# Fitting a nanobody to an ABM domain-containing protein from Novosphingobium

This site asks a binder to handle three kinds of chemistry at once: exposed strand backbone that offers hydrogen bonds, nonpolar side chains beside a helical surface, and scattered charges of both signs. The binder is a nanobody (VHH). All structures and outcomes here are computed, so every change in binding is a prediction rather than a measurement.

Target sequence: MSFGFILDFTAKRGSADEMRSRLLDAVAMSRTEPGNLLCLLMEDPEDTHRFTIFEIYRDEKAIKAHQAAAYTKESAPIIHSLFAKPMEVTRLNTVNWPATKRVTFDEGAG

Starting nanobody: QVQLVESGGGLVQVGGSLRLSCVVSGSNFDFQLIGWYRQAPGKRREMVADILGEELKFYAGSVKGRFTISRDNAKKTSYLQMNNVKPEDTGVYYCRLSNRRDYWGQGTQVTVSS

Structure prediction before any mutation:
Amino acid sequence: MSFGFILDFTAKRGSADEMRSRLLDAVAMSRTEPGNLLCLLMEDPEDTHRFTIFEIYRDEKAIKAHQAAAYTKESAPIIHSLFAKPMEVTRLNTVNWPATKRVTFDEGAG
Amino acid sequence: QVQLVESGGGLVQVGGSLRLSCVVSGSNFDFQLIGWYRQAPGKRREMVADILGEELKFYAGSVKGRFTISRDNAKKTSYLQMNNVKPEDTGVYYCRLSNRRDYWGQGTQVTVSS
């Protein structure tokens, strides 16, 4: 059963550009994980300091692999330091996501 | 109904140790952000520590190196290990769970005495 997450971030005053940059890097790296089926970064059109990530993970093992990854451990404290308020997490189950479908993006590995 | 119940507070001597517990019921727990906050009299509630999953731990500068946050997903419980406590650690300690919105416990008092 695949898992959906909605993550809401609010940047400190003056930190919106840095948060966007850090979240873009985090999304790009998350998309390289075989168990990350979809990862999207979105902005609030009415509040330039608010960002939302929507993502789908294949299973619990995939989530644990993401959280244990070296790049996650390096970036997470930096992103956390930019919070104006605590990050909000919504966990969802997929209803009809195909078990083997993984969205790939042409992210220019180099 | 989501409930968060803190326990383990009390009187502790300067330099001593104390372990707080937060038991969560009625909510998903394993992958949620859970945190510990504290409020001294006349001050705003401040972040002490956050944990996301088992590996991603975050601390306020004033407690880093002295406090350790952890979780036991089977028991839906978060722990805050407070070592080498200082008078400024006195306050009511609350746990927080993020799941669609914030849920807060009722708090447990920690008093550091000399």

Numbering is sequential along each chain, not an antibody scheme. Swapped residues belong to the binder, and their contact partners to the target. Each step is compared with the parent sequence, the best design up to that point.

## 1. G53→M + N99→S

G53 in CDR2 grazes target Q67, and N99 in CDR3 skims target V89, T90 and R91. The pair is predicted to be strongly deleterious. M53 reaches F5, I63 and Q67, and S99 makes a backbone hydrogen bond to T90, so the new contacts do not explain the loss.

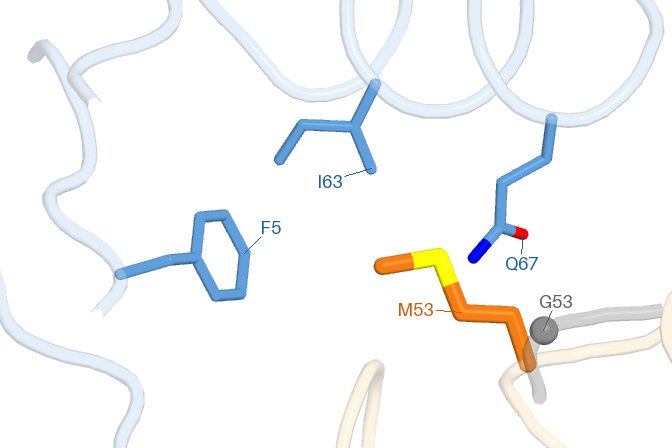
G53→M near target F5, I63 and Q67, with the old side chain gray, the new one orange and target residues blue. Only one of the repeated predictions is pictured each time, with dashes for its possible hydrogen bonds; the text follows the consensus of the predictions, so the two can differ.

## 2. G53→F

The same glycine, with its faint touch on target Q67, changes alone. The swap is predicted to be neutral and is not kept. The ring lies against F5, I63 and Q67, while binder E55 loses its salt bridge to target K73. Bulk evidently fits here, which casts some suspicion on N99→S in step 1.

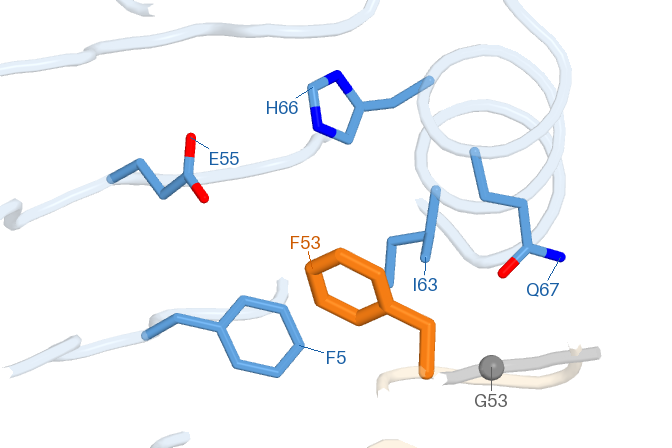
G53→F among target F5, E55, I63, H66 and Q67.

## 3. N28→E + G53→A

N28 in CDR1 only brushes target R91, as G53 does Q67. The calculation favors this pair, which becomes the parent sequence. E28 forms a salt bridge with R91 and A53 rests on Q67, although the binder's bridge to K73 lapses. Charge pairing is a plausible reason, but neither swap is tested alone.

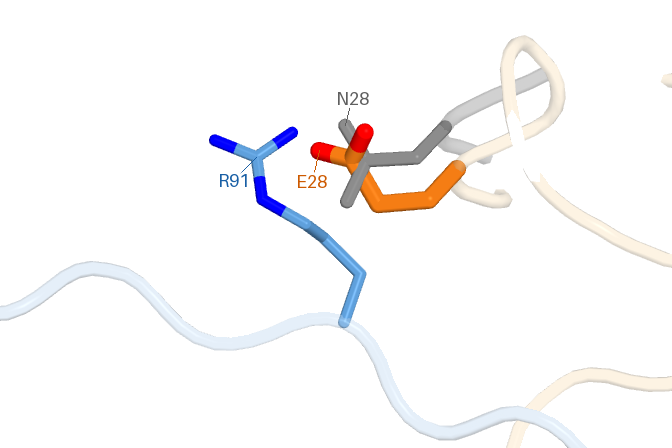
N28→E beside target R91.

## 4. A53→M + D102→S

A53 rests on target Q67, and D102 in CDR3 sits near the like-charged target E88. The combination is predicted to be deleterious. M53 adds I63 and S102 hydrogen-bonds to E88, but binder E55 leaves K73 and binder S98 loses a hydrogen bond to the M87 backbone. Those indirect losses may outweigh the local gains.

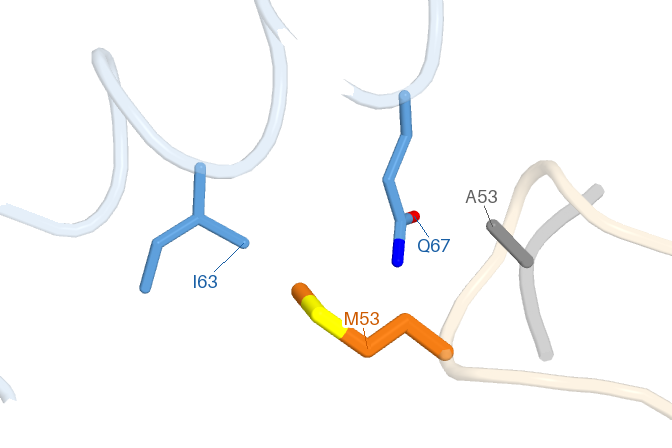
A53→M next to target I63 and Q67.

## 5. N99→R + R100→S

N99 skims the target strand, while R100 pairs backbone to backbone with V89 and leans on T90. The calculation strongly disfavors the pair. R99 takes over the V89 pairing, S100 hardly reaches the strand, and binder Q32 loses its own bond to V89. CDR3 appears to have shifted into a poorer alignment.

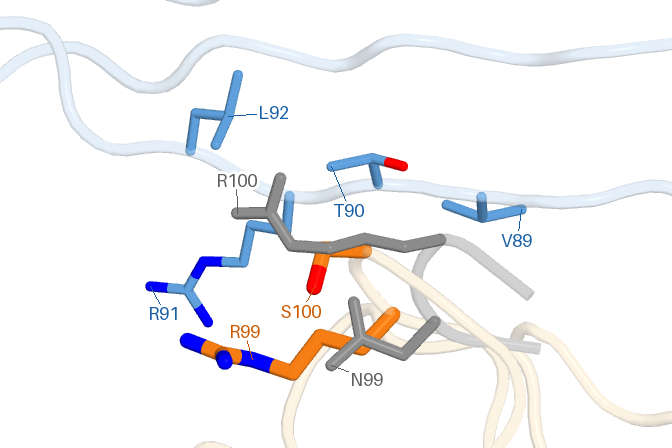
N99→R + R100→S along target V89, T90, R91 and L92.

## 6. E55→M

E55 in CDR2 lies against target A68 and K73. This single swap is predicted to be strongly deleterious. Methionine touches K73 but no longer A68. The acid probably complements the lysine's charge even without a steady salt bridge, which a neutral chain cannot do.

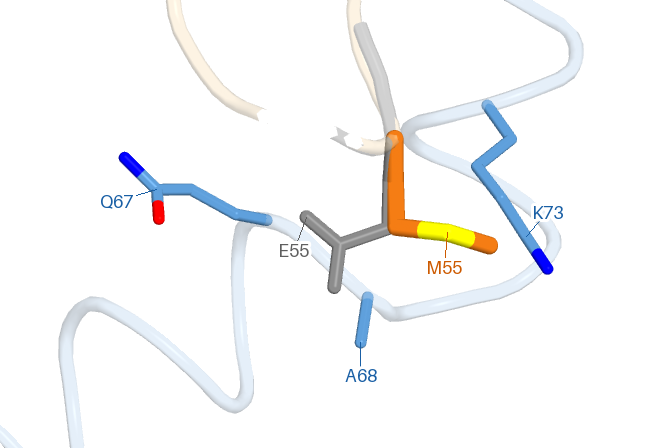
E55→M near target Q67, A68 and K73.

## 7. E55→D + D102→G

E55 contacts target A68 and K73, and D102 faces the acidic E88. Together the swaps are predicted to be beneficial, and both enter the parent sequence. D55 forms a salt bridge with K73, G102 has no lasting contact, and binder S98 gains backbone pairing with V89. Better charge pairing, relief of repulsion, or both could be responsible.

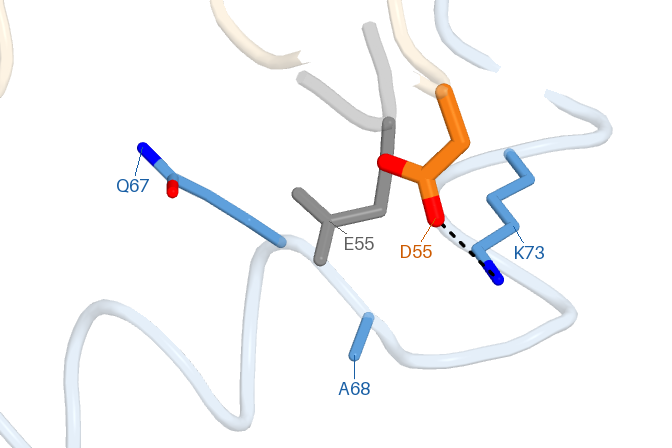
E55→D near target Q67, A68 and K73.

## 8. S98→W

S98 in CDR3 sits against target V89 and pairs with its backbone. Tryptophan is strongly disfavored by the calculation. It keeps that pairing and covers P86 and E88, but binder Q32 loses V89 and binder L33 loses M87. The large ring seems to push CDR1 away from the strand.

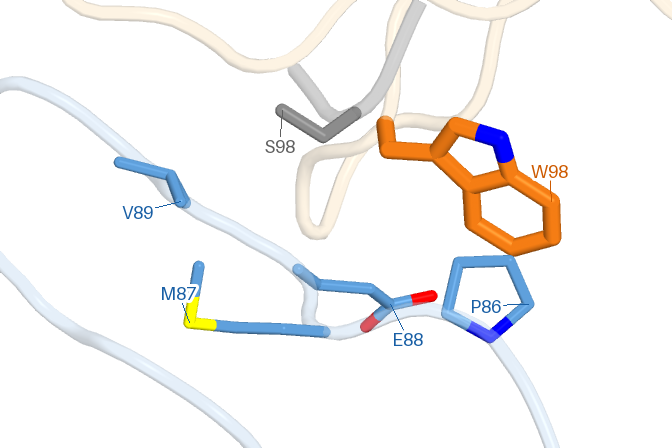
S98→W beside target P86, M87, E88 and V89.

## 9. F31→Y + L33→E

In CDR1, F31 contacts target F5, E60, I63 and K64, and L33 meets M87. The predicted effect is deleterious. Y31 hydrogen-bonds to E60 and reaches F3 and R91, E33 stays on M87, and binder Q32 loses its bond to V89. Placing a carboxylate against methionine may be costly, though the two swaps cannot be separated.

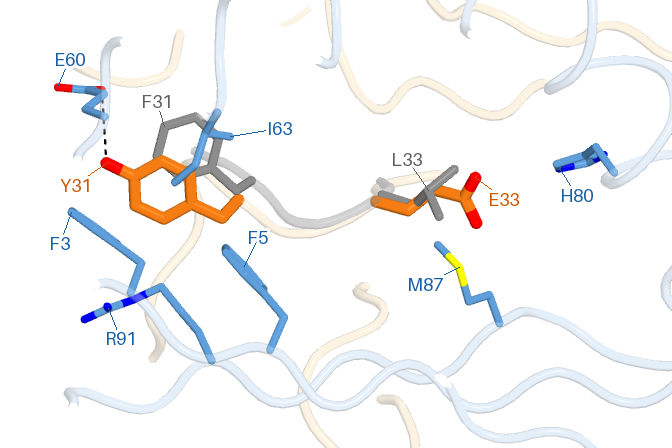
F31→Y + L33→E among target F3, F5, E60, I63, H80, M87 and R91.

## 10. L56→V + N99→E

L56 in CDR2 nestles against target Q67, T72 and K73, while N99 grazes V89. A large deleterious effect is predicted. Neither new side chain makes firm contact, and binder E28 loses its bridge to R91. Valine is probably too short to reach the helical surface, but the new acid at 99 may share the blame.

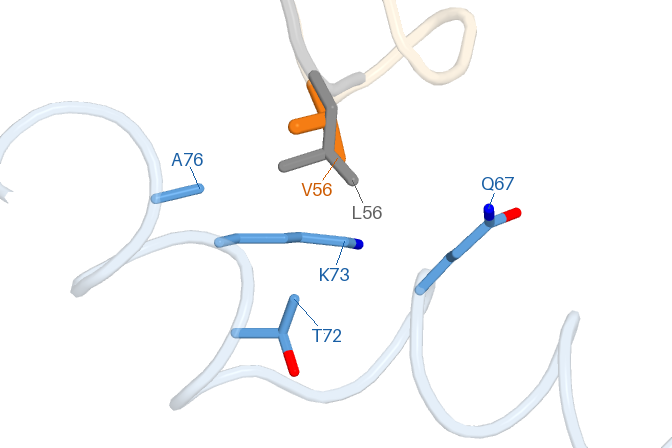
L56→V facing target Q67, T72, K73 and A76.

## 11. R96→Y + R100→N

R96 in CDR3 covers target P86 and hydrogen-bonds to the M87 backbone, while R100 engages V89 and T90. The pair comes out neutral in the calculation and is set aside. Y96 reproduces the arginine's contacts, and N100 keeps the V89 pairing and hydrogen-bonds to T90. Preserving these backbone bonds seems to matter more than positive charge.

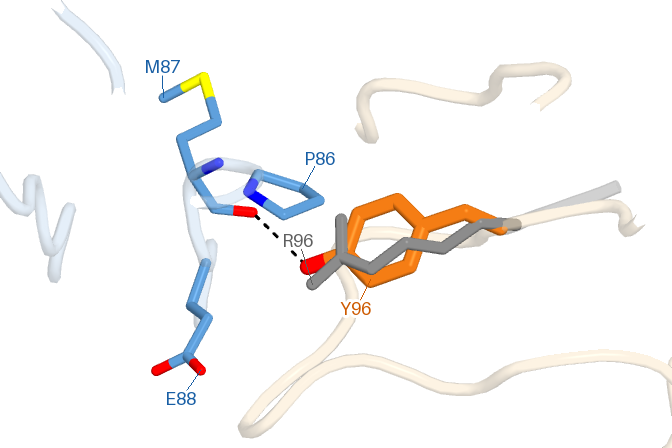
R96→Y beside target P86, M87 and E88.

## 12. D55→E

D55 holds a salt bridge with target K73. Restoring glutamate is predicted to be neutral, so aspartate stays. E55 touches A68 and K73 without the bridge. Either acid apparently serves, which points to D102→G as the main source of the gain in step 7.

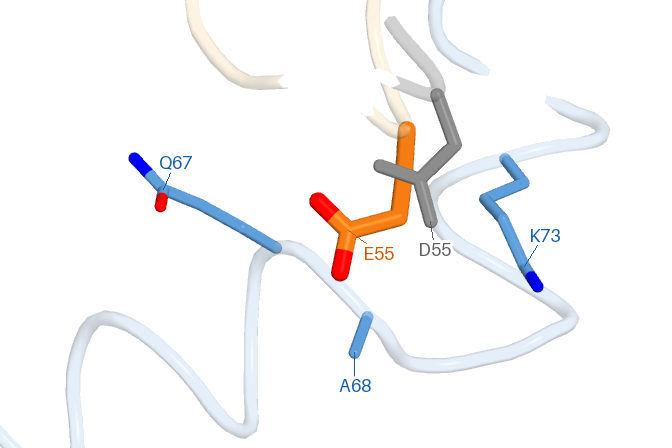
D55→E near target Q67, A68 and K73.

## 13. F31→N + R100→N

F31 lies on target F5, E60, I63 and K64, and R100 on V89 and T90. The calculation finds this strongly deleterious. N31 hydrogen-bonds to E60 and touches I63 but gives up F5, while N100 keeps the backbone pairing. Binder E28 loses its salt bridge and binder Q32 leaves V89. Since N100 is tolerated in step 11, the missing ring is the likelier cause.

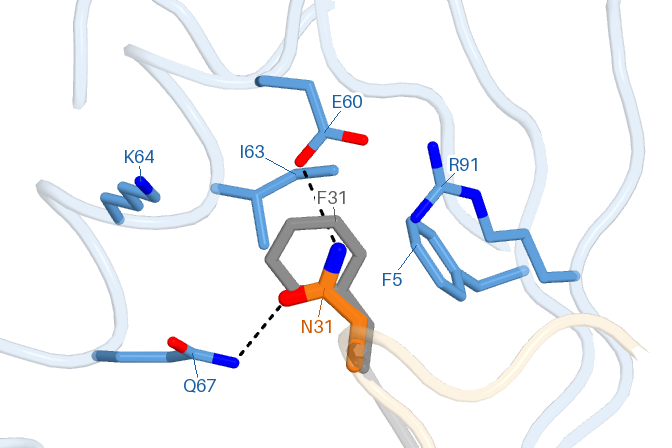
F31→N among target F5, E60, I63, K64, Q67 and R91.

## 14. L33→M + L52→V

L33 contacts target M87, and L52 in CDR2 only brushes Q67. The prediction is neutral, leaving the parent sequence unchanged. M33 adds H80 and V52 settles on Q67, which binder L56 releases. These nonpolar replacements seem merely to redistribute the packing.

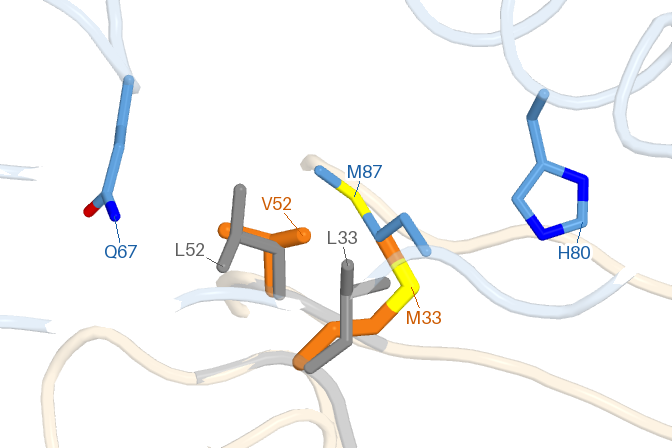
L33→M + L52→V near target Q67, H80 and M87.

## 15. F31→K + D50→K

F31 sits on the target patch around F5 and I63, and D50 in CDR2 hydrogen-bonds to H80. The pair is strongly disfavored by the calculation. No reliable bound structure emerges, so new contacts are unknown. Losing both the ring and the histidine's acidic partner is a plausible cause.

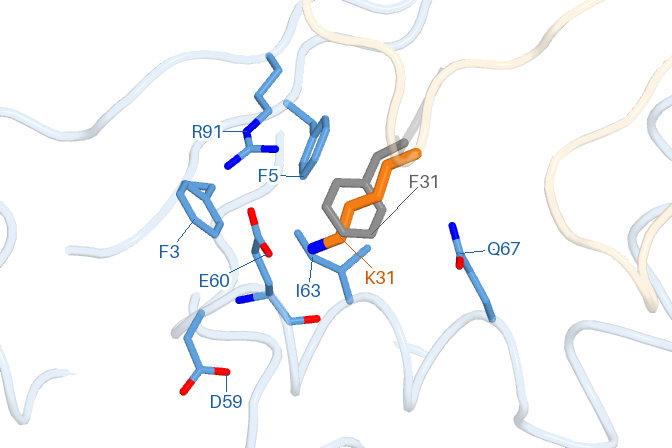
F31→K, laid onto the parent's pose, among target F3, F5, D59, E60, I63, Q67 and R91.

## 16. F58→A

F58 in CDR2 spans target A76, P77 and H80. Trimming it is predicted to be neutral, and phenylalanine is retained. A58 touches only H80, while contacts elsewhere rearrange, with binder L33 gaining V89 and binder Q32 losing it. The ring appears dispensable in this setting.

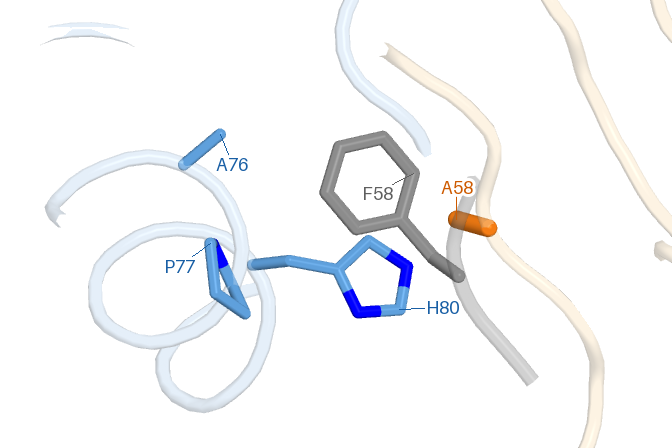
F58→A facing target A76, P77 and H80.

## 17. Q32→Y

Q32 in CDR1 touches target V89 and hydrogen-bonds to its backbone. Tyrosine is predicted to be beneficial and joins the parent sequence. It gives up that bond but lies across V89 and R91, while binder F31 gains F3 and binder R101 gains E88. A broad ring probably suits the valine and the arginine's long flank better than an amide does.

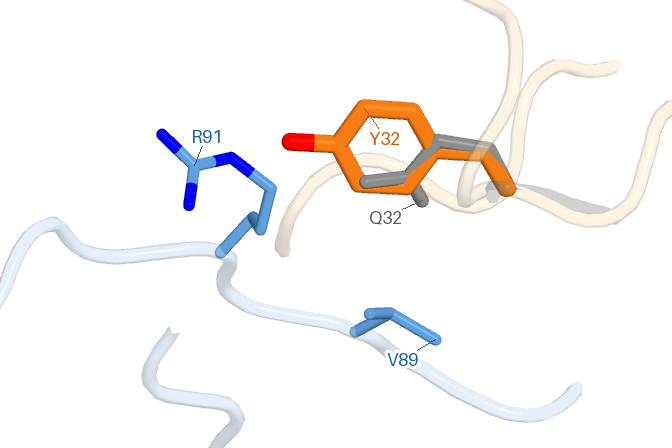
Q32→Y against target V89 and R91.

## 18. F58→N + R101→Y

F58 covers target A76, P77 and H80, and R101 in CDR3 leans on E88. The calculation strongly disfavors the pair. N58 retains only H80, and Y101 finds no stable partner. Given alanine's neutrality at 58, losing the positive charge near E88 is a reasonable suspect, although a polar amide at 58 could also hurt.

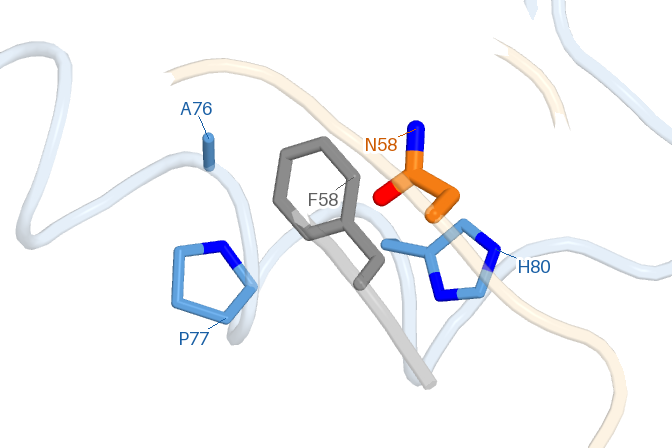
F58→N facing target A76, P77 and H80.

## The resulting design

The best design comes from step 17 and carries N28→E + Q32→Y + G53→A + E55→D + D102→G. It is predicted to bind far better than the starting nanobody, with a confidently modelled interface.

Final nanobody: QVQLVESGGGLVQVGGSLRLSCVVSGSEFDFYLIGWYRQAPGKRREMVADILAEDLKFYAGSVKGRFTISRDNAKKTSYLQMNNVKPEDTGVYYCRLSNRRGYWGQGTQVTVSS

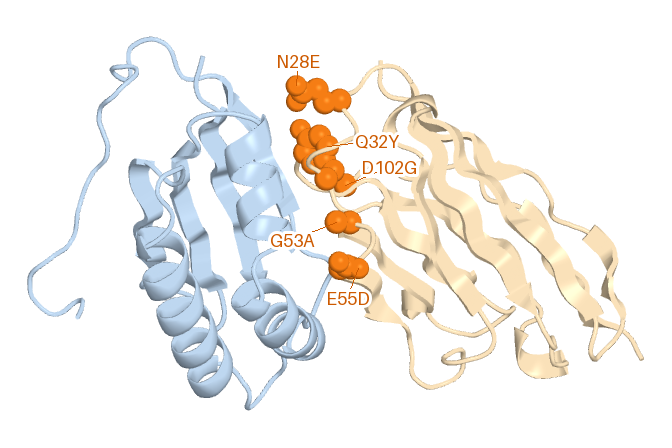
The whole final complex, with the target pale blue, the binder pale orange and side chains that differ from the start as orange spheres.

## What this target wants

The predictions favor aromatic residues in CDR1: phenylalanine at binder 31 over target F3, F5 and I63, and tyrosine at 32 across V89 and R91. They also favor keeping CDR3 aligned with the target strand, with binder 96 bonded to the M87 backbone and 98 and 100 paired with V89. Position 98 does better small, while 96 and 100 tolerate some change.

On charge, the calculation prefers an acid at binder 55 near target K73 and glycine over aspartate at 102 near E88. With less direct evidence, it supports E28 opposite R91, D50 at H80, R101 near E88, and nonpolar side chains at 33 and 56.

Extra bulk at binder 53 brings no predicted gain. Swaps to avoid are tryptophan at 98, methionine at 55 and, probably, asparagine or lysine at 31. Binder N99 is best left alone, since every variant that changes it is strongly disfavored, although none changes it in isolation.